A tyrosine on a loop stands at one edge of the binding site on this KTSC domain-containing protein from Hymenobacter. Beside it lie strands rich in further tyrosines and a helix bearing a tryptophan. The binder is a nanobody of 118 residues. All structures and outcomes described here are computational predictions for the interface, not measurements.

Target sequence: MPYSLQTFQSIPFEQQVTVVWNEGKYIATRYEEEDTVGLYHMDGGFFVELYYDSYQNKMVERTNSFSDPEGLEDYTPYVKLNDLM

Starting nanobody: EVQLVESGGGLVQAGGSLRLSCAASGSISDERPMRWYRQAPGKQRELVASIFPGGRTRYVDSVKGRFTISRDNAENTLYLQMNSLKPEDTAVYYCWDLDPARKFTEYWGQGTQVTVSS

Modelled complex:
Amino acid sequence: MPYSLQTFQSIPFEQQVTVVWNEGKYIATRYEEEDTVGLYHMDGGFFVELYYDSYQNKMVERTNSFSDPEGLEDYTPYVKLNDLM
Amino acid sequence: EVQLVESGGGLVQAGGSLRLSCAASGSISDERPMRWYRQAPGKQRELVASIFPGGRTRYVDSVKGRFTISRDNAENTLYLQMNSLKPEDTAVYYCWDLDPARKFTEYWGQGTQVTVSS
């Protein structure tokens, strides 16, 4: 049974990362200062951003999860709107 | 499952130029961040240059104005044009790739030696 957004947000950070690896479909990447941010669409119908430090710690440092499509605005420069191109 | 292979290194006199290439194979996106690193003898590996999706670039201060990173997305090849080379540029140069679609897997090449003589 896939995680709902509410259940996902209630579990510990390290488990959140594991759930993204197991249930997430990669959509896009954006770059925020020193972080590489991966965007994933989860089986439960929500989105998760994984913030990765590629310079020093070489690890995911935090997550951001949301269901509101306004959270996708930052990806327009990096993502083609229609995957059927 | 991406393989990176650097080439173009060699021995050159100070003030000379070299162009390094990094060929990528396997399933690789055309739009990913890629970097050149270098490691001088007895020193830690250090970042030299980065290229981002959309073509933005960044350089360590010691190579600004002398080195240019570029990418040919159709050939999956990363370049480093190195001009006005100095003895302190002597190092093994490595290309680097990061794949967020594969759990932020890092890919490194085997390195290519650049030696700058006075």

Numbering runs sequentially along each chain, without an antibody scheme. Initially, the binder's CDR1 and CDR2 meet target Y31, S54 and Y55, while CDR3 lies across target W21, Y26 and Y52. Each trial mutates the binder and is compared with the parent sequence, the best design up to that point.

In the first trial, the R35→K/S50→G variant is predicted to bind far more strongly than the starting nanobody. In CDR1, R35 hydrogen-bonds to target S54 and Y55 but sits near the like charge of target K58. K35 instead bonds to the backbone of S54 and Y55 and to target N57, while G50 in CDR2 gives up a marginal touch on Y55. Less repulsion may help, although binder E106 also loses its salt bridge to K58. Both mutations are carried forward.

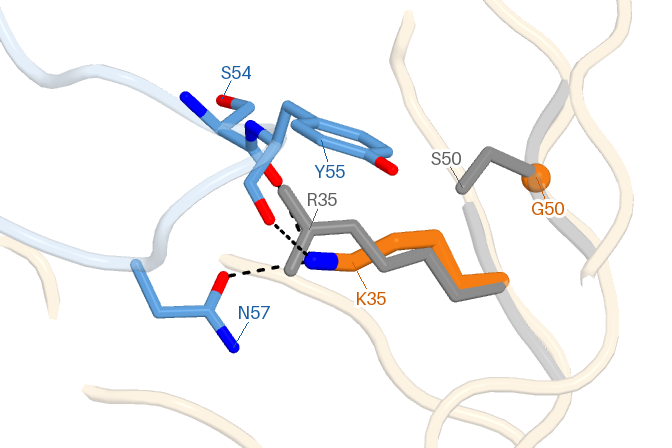
R35→K/S50→G near target S54, Y55 and N57, with old side chains gray, new ones orange and target residues blue. Throughout, dashed lines are the polar contacts of just the one model drawn; the text goes by what most predictions agree on, which may be fewer bonds.

Next, P33→E/G50→S is examined. Predicted binding is enhanced. P33 in CDR1 only packs against target Y31 and S54, whereas E33 packs against Y31 and Y55, hydrogen-bonds to Y31 through its backbone and also bonds to Y55. The restored S50 adds a bond to Y55. Tyrosine offers both a ring and a hydroxyl, which plausibly suits these polar partners. This variant becomes the parent sequence.

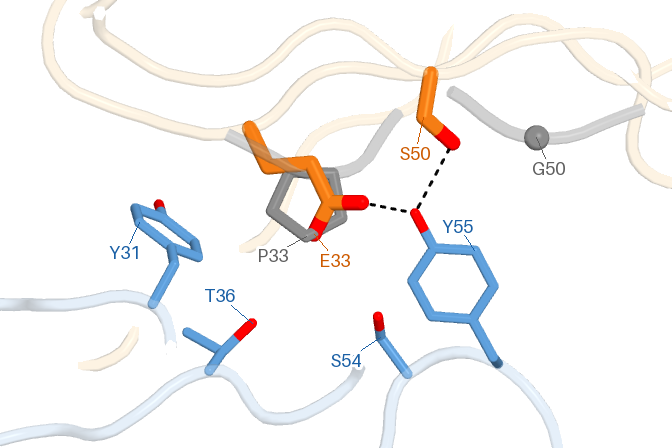
P33→E/G50→S beside target Y31, S54 and Y55.

For I28→L/E33→P, predicted affinity falls far below that of the parent sequence, and no reliable binding pose emerges. Proline lacks glutamate's hydrogen-bonding groups for target Y31 and Y55. Yet earlier designs bound in the models with P33, so L28 may contribute, even though I28 in CDR1 makes no steady contact.

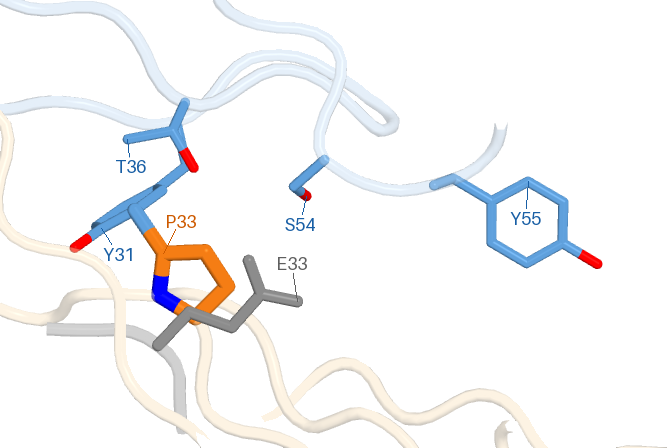
E33→P beside target Y31 and Y55.

The interaction made by the E33→W/K35→V variant is predicted to lose much of its strength, and its placement is uncertain. Tryptophan brings a bulky ring where E33 fits against target Y31 and Y55, and valine cannot reproduce the side-chain hydrogen bonding of K35 to target S54. Either could disturb this polar edge.

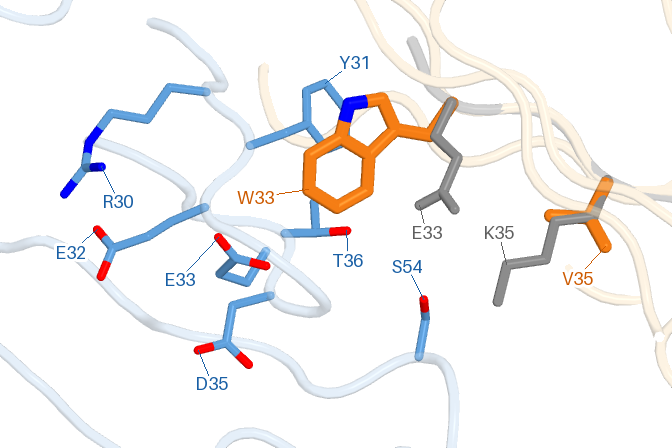
E33→W/K35→V, laid onto the parent pose, near target Y31, T36 and S54.

The fifth trial examines G54→N/R58→N in CDR2. Modelled binding is essentially unaffected. Position 54 makes no steady contact before or after. N58 gives up the salt bridge from R58 to target E34 and only grazes target Y55, while binder R56 gains a hydrogen bond to the backbone of target E33. The salt bridge therefore seems replaceable. The parent sequence is retained.

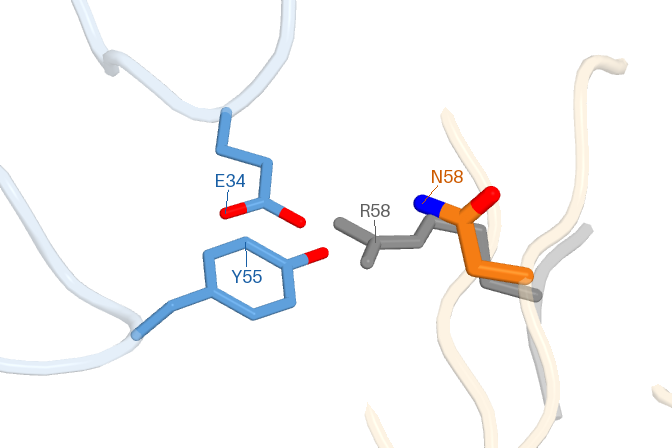
R58→N near target E34 and Y55.

With F52→M/A101→V, expected affinity is greatly diminished, and the complex cannot be modelled with confidence. F52 in CDR2 rests against target Y31, and A101 in CDR3 against target Y26. Flexible methionine may replace a flat ring poorly, and branched valine may crowd a space that fits alanine.

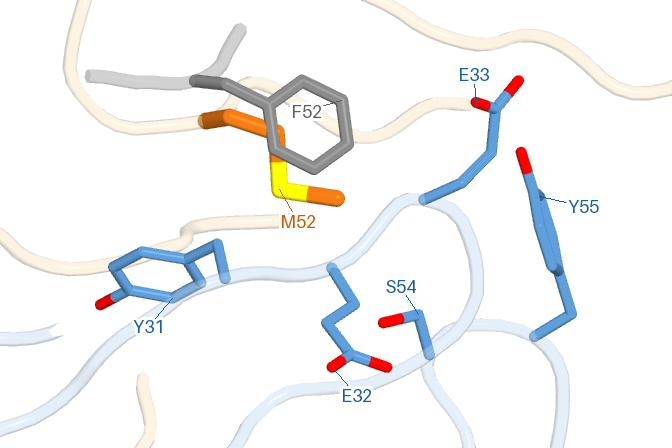
F52→M near target Y31 and Y55.

The L98→V/P100→A variant is predicted to interact far more weakly. In CDR3, V98 still packs against target T36 and Y52. A100 keeps the contact with target Y26 and the backbone hydrogen bond to target Y40, but loses proline's packing on target T29. Binder E33, S50 and F52 also lose contacts with target Y55 or Y31, suggesting that smaller side chains here alter how the whole nanobody sits.

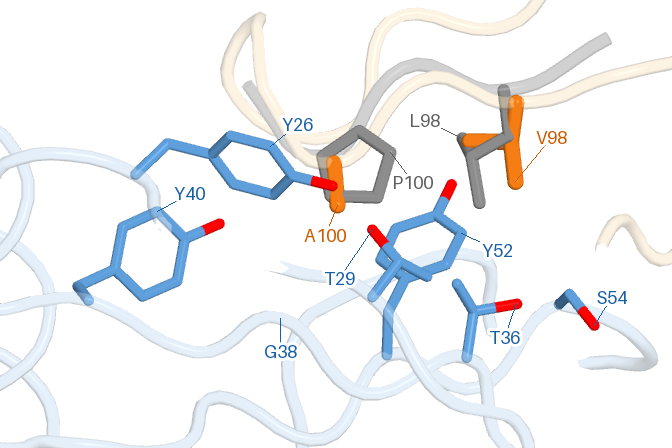
L98→V/P100→A against target Y26, T29, T36, Y40 and Y52.

Here P100→V/A101→G is examined. Computed binding drops sharply, leaving no dependable pose. Valine removes the ring that restrains the backbone beside target T29 and Y40, and glycine removes the methyl group resting on target Y26. Together they probably make CDR3 too flexible.

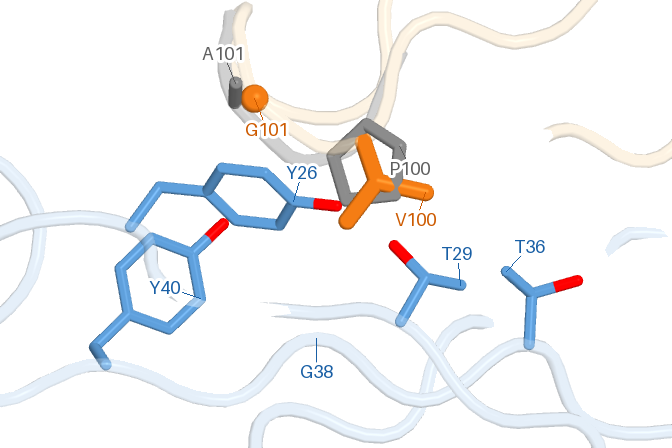
P100→V/A101→G near target Y26, T29 and Y40.

For L98→R/F104→V, predicted affinity is far lower, and the binding mode is unresolved. F104 in CDR3 spans target W21, T36, L50, Y52 and V60, a largely hydrophobic patch that valine is probably too small to cover. Arginine meanwhile introduces a charge where L98 packs against T36 and Y52.

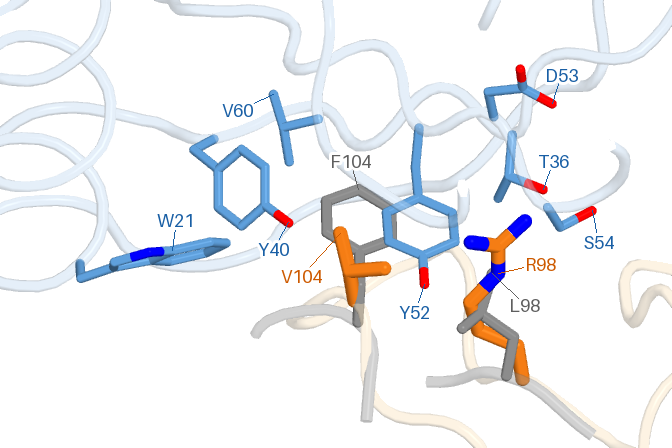
L98→R/F104→V, laid onto the parent pose, near target W21, T36, Y52 and V60.

The interaction of the R32→I/S50→D variant is predicted to weaken greatly. Position 32 in CDR1 only brushes target Y31 in either form, and D50 keeps the hydrogen bond to target Y55. Binder E33 trades packing on Y55 for a bond to target T36. These small shifts do not explain the loss, though both mutations make the binder more negative near an acidic target loop.

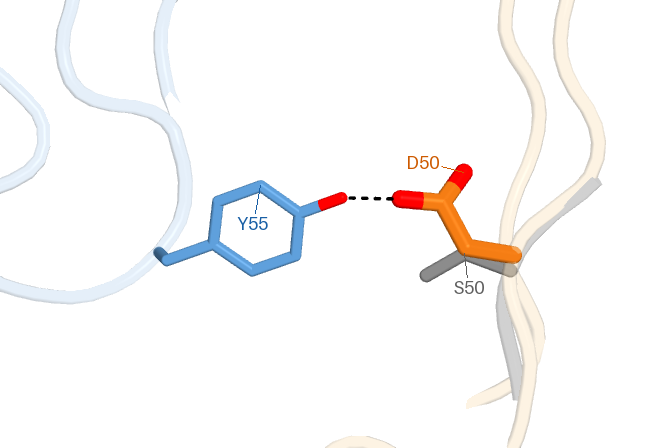
S50→D beside target Y55.

The eleventh trial tests E31→D/P53→T. Modelled binding is greatly diminished. D31 in CDR1 makes only glancing contacts, as E31 does. T53 in CDR2 leaves target Y31, packs against target T29, R30 and Y78, and bonds to the T29 backbone. However, binder E33 loses its hold on target Y55, and K35 its bond to the backbone of target S54. The new contacts apparently do not compensate.

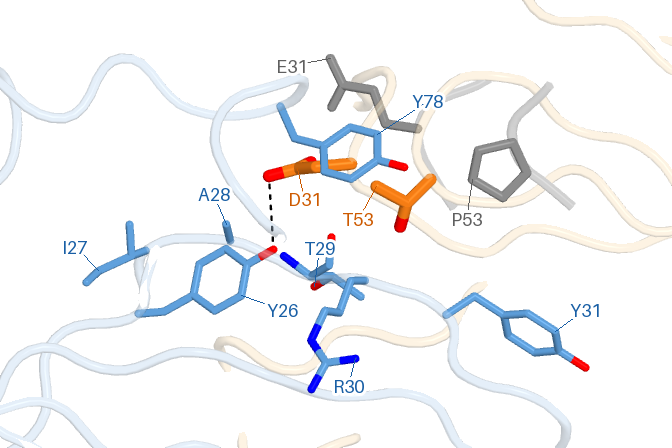
E31→D/P53→T near target T29, R30, Y31 and Y78.

With R58→V/K103→M, expected affinity falls steeply, and no trustworthy pose is found. Valine cannot form the salt bridge to target E34, and methionine removes the charge of K103, the CDR3 residue lying against target W21. Since an earlier variant tolerates N58, suspicion falls on the loss of lysine or on a nonpolar residue at 58.

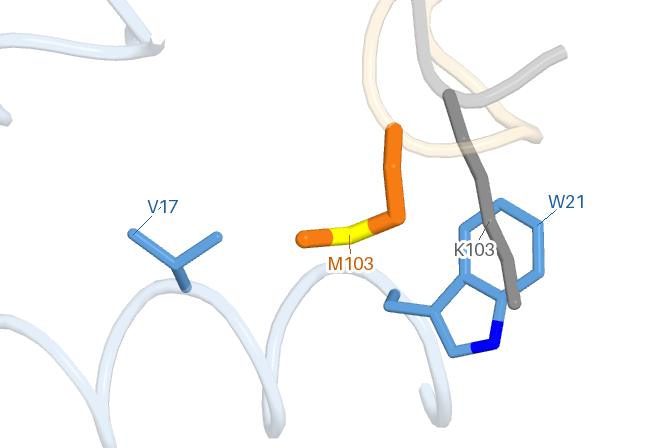
K103→M near target V17 and W21.

The K103→V/F104→Y variant is predicted to bind far more weakly, with an uncertain orientation. Valine lacks the long chain that lysine lays against target W21. Tyrosine keeps the ring of F104 but adds a hydroxyl, which may be costly to bury near target L50 and V60.

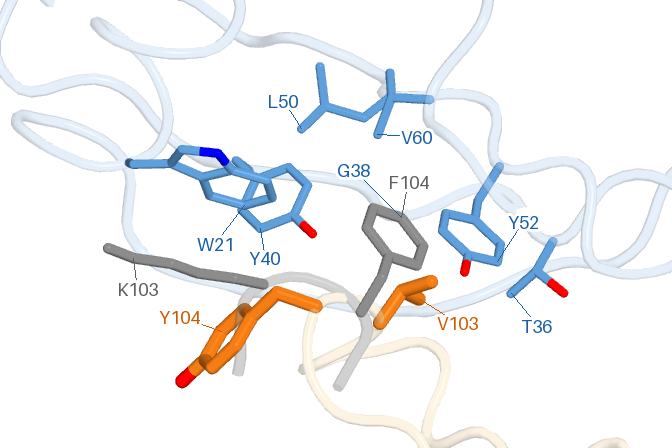
K103→V/F104→Y, laid onto the parent pose, near target W21, L50, Y52 and V60.

Here P53→A/E106→R is examined. Predicted binding is much reduced, and the model cannot place the binder reliably. In the parent sequence, E106 in CDR3 hydrogen-bonds to target Y52 and forms a salt bridge with target K58, which arginine would likely repel. Alanine also offers target Y31 less surface than proline does.

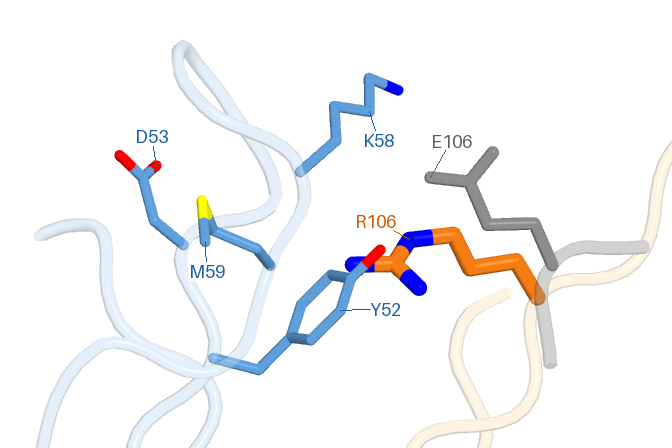
E106→R, laid onto the parent pose, near target Y52 and K58.

For R58→K/F104→Y, computed affinity is far below that of the parent sequence, again without a credible pose. Lysine preserves the charge facing target E34, so the hydroxyl added at 104, in the patch around target L50 and V60, is the likelier cause. Both Y104 variants fare badly, although neither isolates that mutation.

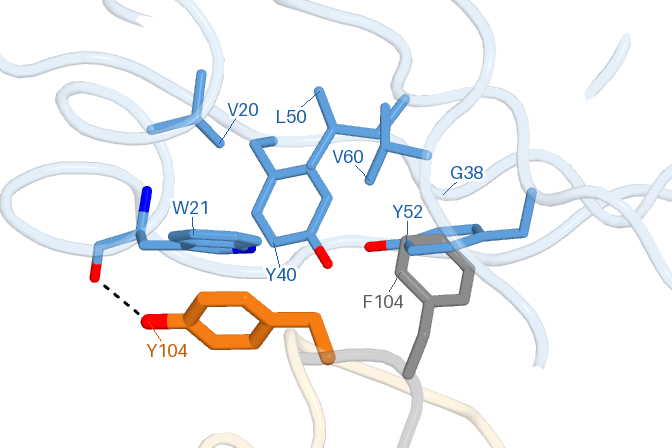
F104→Y near target W21, L50, Y52 and V60.

The interaction made by the E31→K/K35→R variant is predicted to gain strength. The restored R35 keeps lysine's contacts with target S54 and Y55 and adds a hydrogen bond to Y55, although binder E33, S50 and R58 each lose a contact with that tyrosine. K31 only skims target T29 and Y31, but its positive charge may suit the nearby acidic loop. The two effects cannot be separated, and both mutations are carried forward.

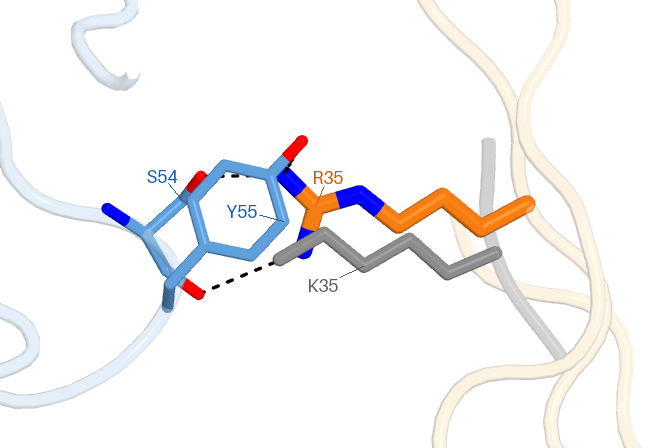
K35→R beside target S54 and Y55.

The next trial examines P53→I/R56→P in CDR2. Modelled binding is greatly diminished, with no well-defined pose. P53 now packs against target Y31 and Y78, while R56 scarcely reaches Y31. Removing one proline and introducing another may reshape the loop.

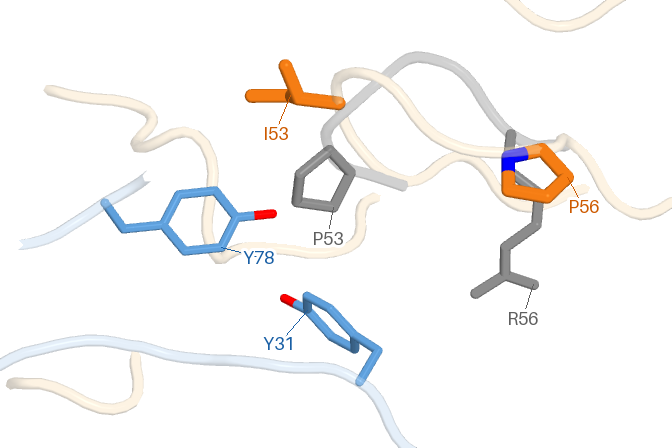
P53→I/R56→P, laid onto the parent pose, near target Y31 and Y78.

The best design overall comes from the sixteenth trial. It has a confidently modelled interface and is predicted to bind far more strongly than the starting nanobody. Because positions 35 and 50 return to their original residues, it differs only by E31→K/P33→E.

Final nanobody: EVQLVESGGGLVQAGGSLRLSCAASGSISDKREMRWYRQAPGKQRELVASIFPGGRTRYVDSVKGRFTISRDNAENTLYLQMNSLKPEDTAVYYCWDLDPARKFTEYWGQGTQVTVSS

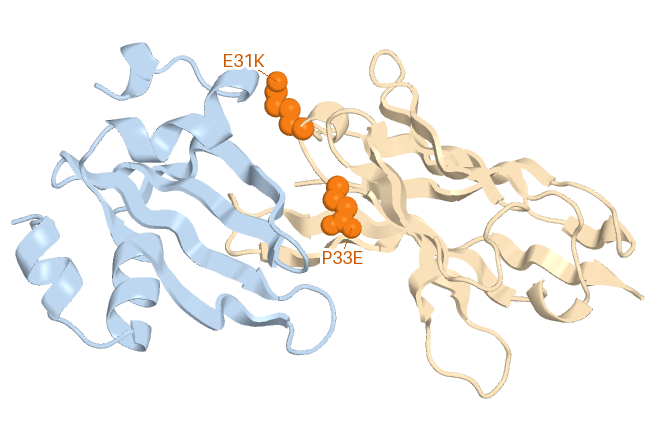
The final complex, with the target pale blue, the binder pale orange and side chains that differ from the start as orange spheres.

The predictions favor a binder that combines close hydrophobic packing with a polar edge, though paired mutations leave each individual preference an inference. In CDR3, they favor phenylalanine at 104 for the patch around target W21, L50 and V60, leucine at 98 against target T36 and Y52, and compact P100 and A101 against target Y26. The long chain of K103 lies along target W21, and acidic E106 complements target K58.

At the other edge, target Y31 is best met by the rings of binder F52 and P53. Target S54 and Y55 favor hydrogen-bonding partners, namely glutamate at 33 and arginine or lysine at 35, while the charge at binder position 58 appears less important. The models argue against shrinking or hydroxylating F104, replacing the prolines at 53 and 100, reversing the charge at 106, and putting hydrophobic residues at both 33 and 35.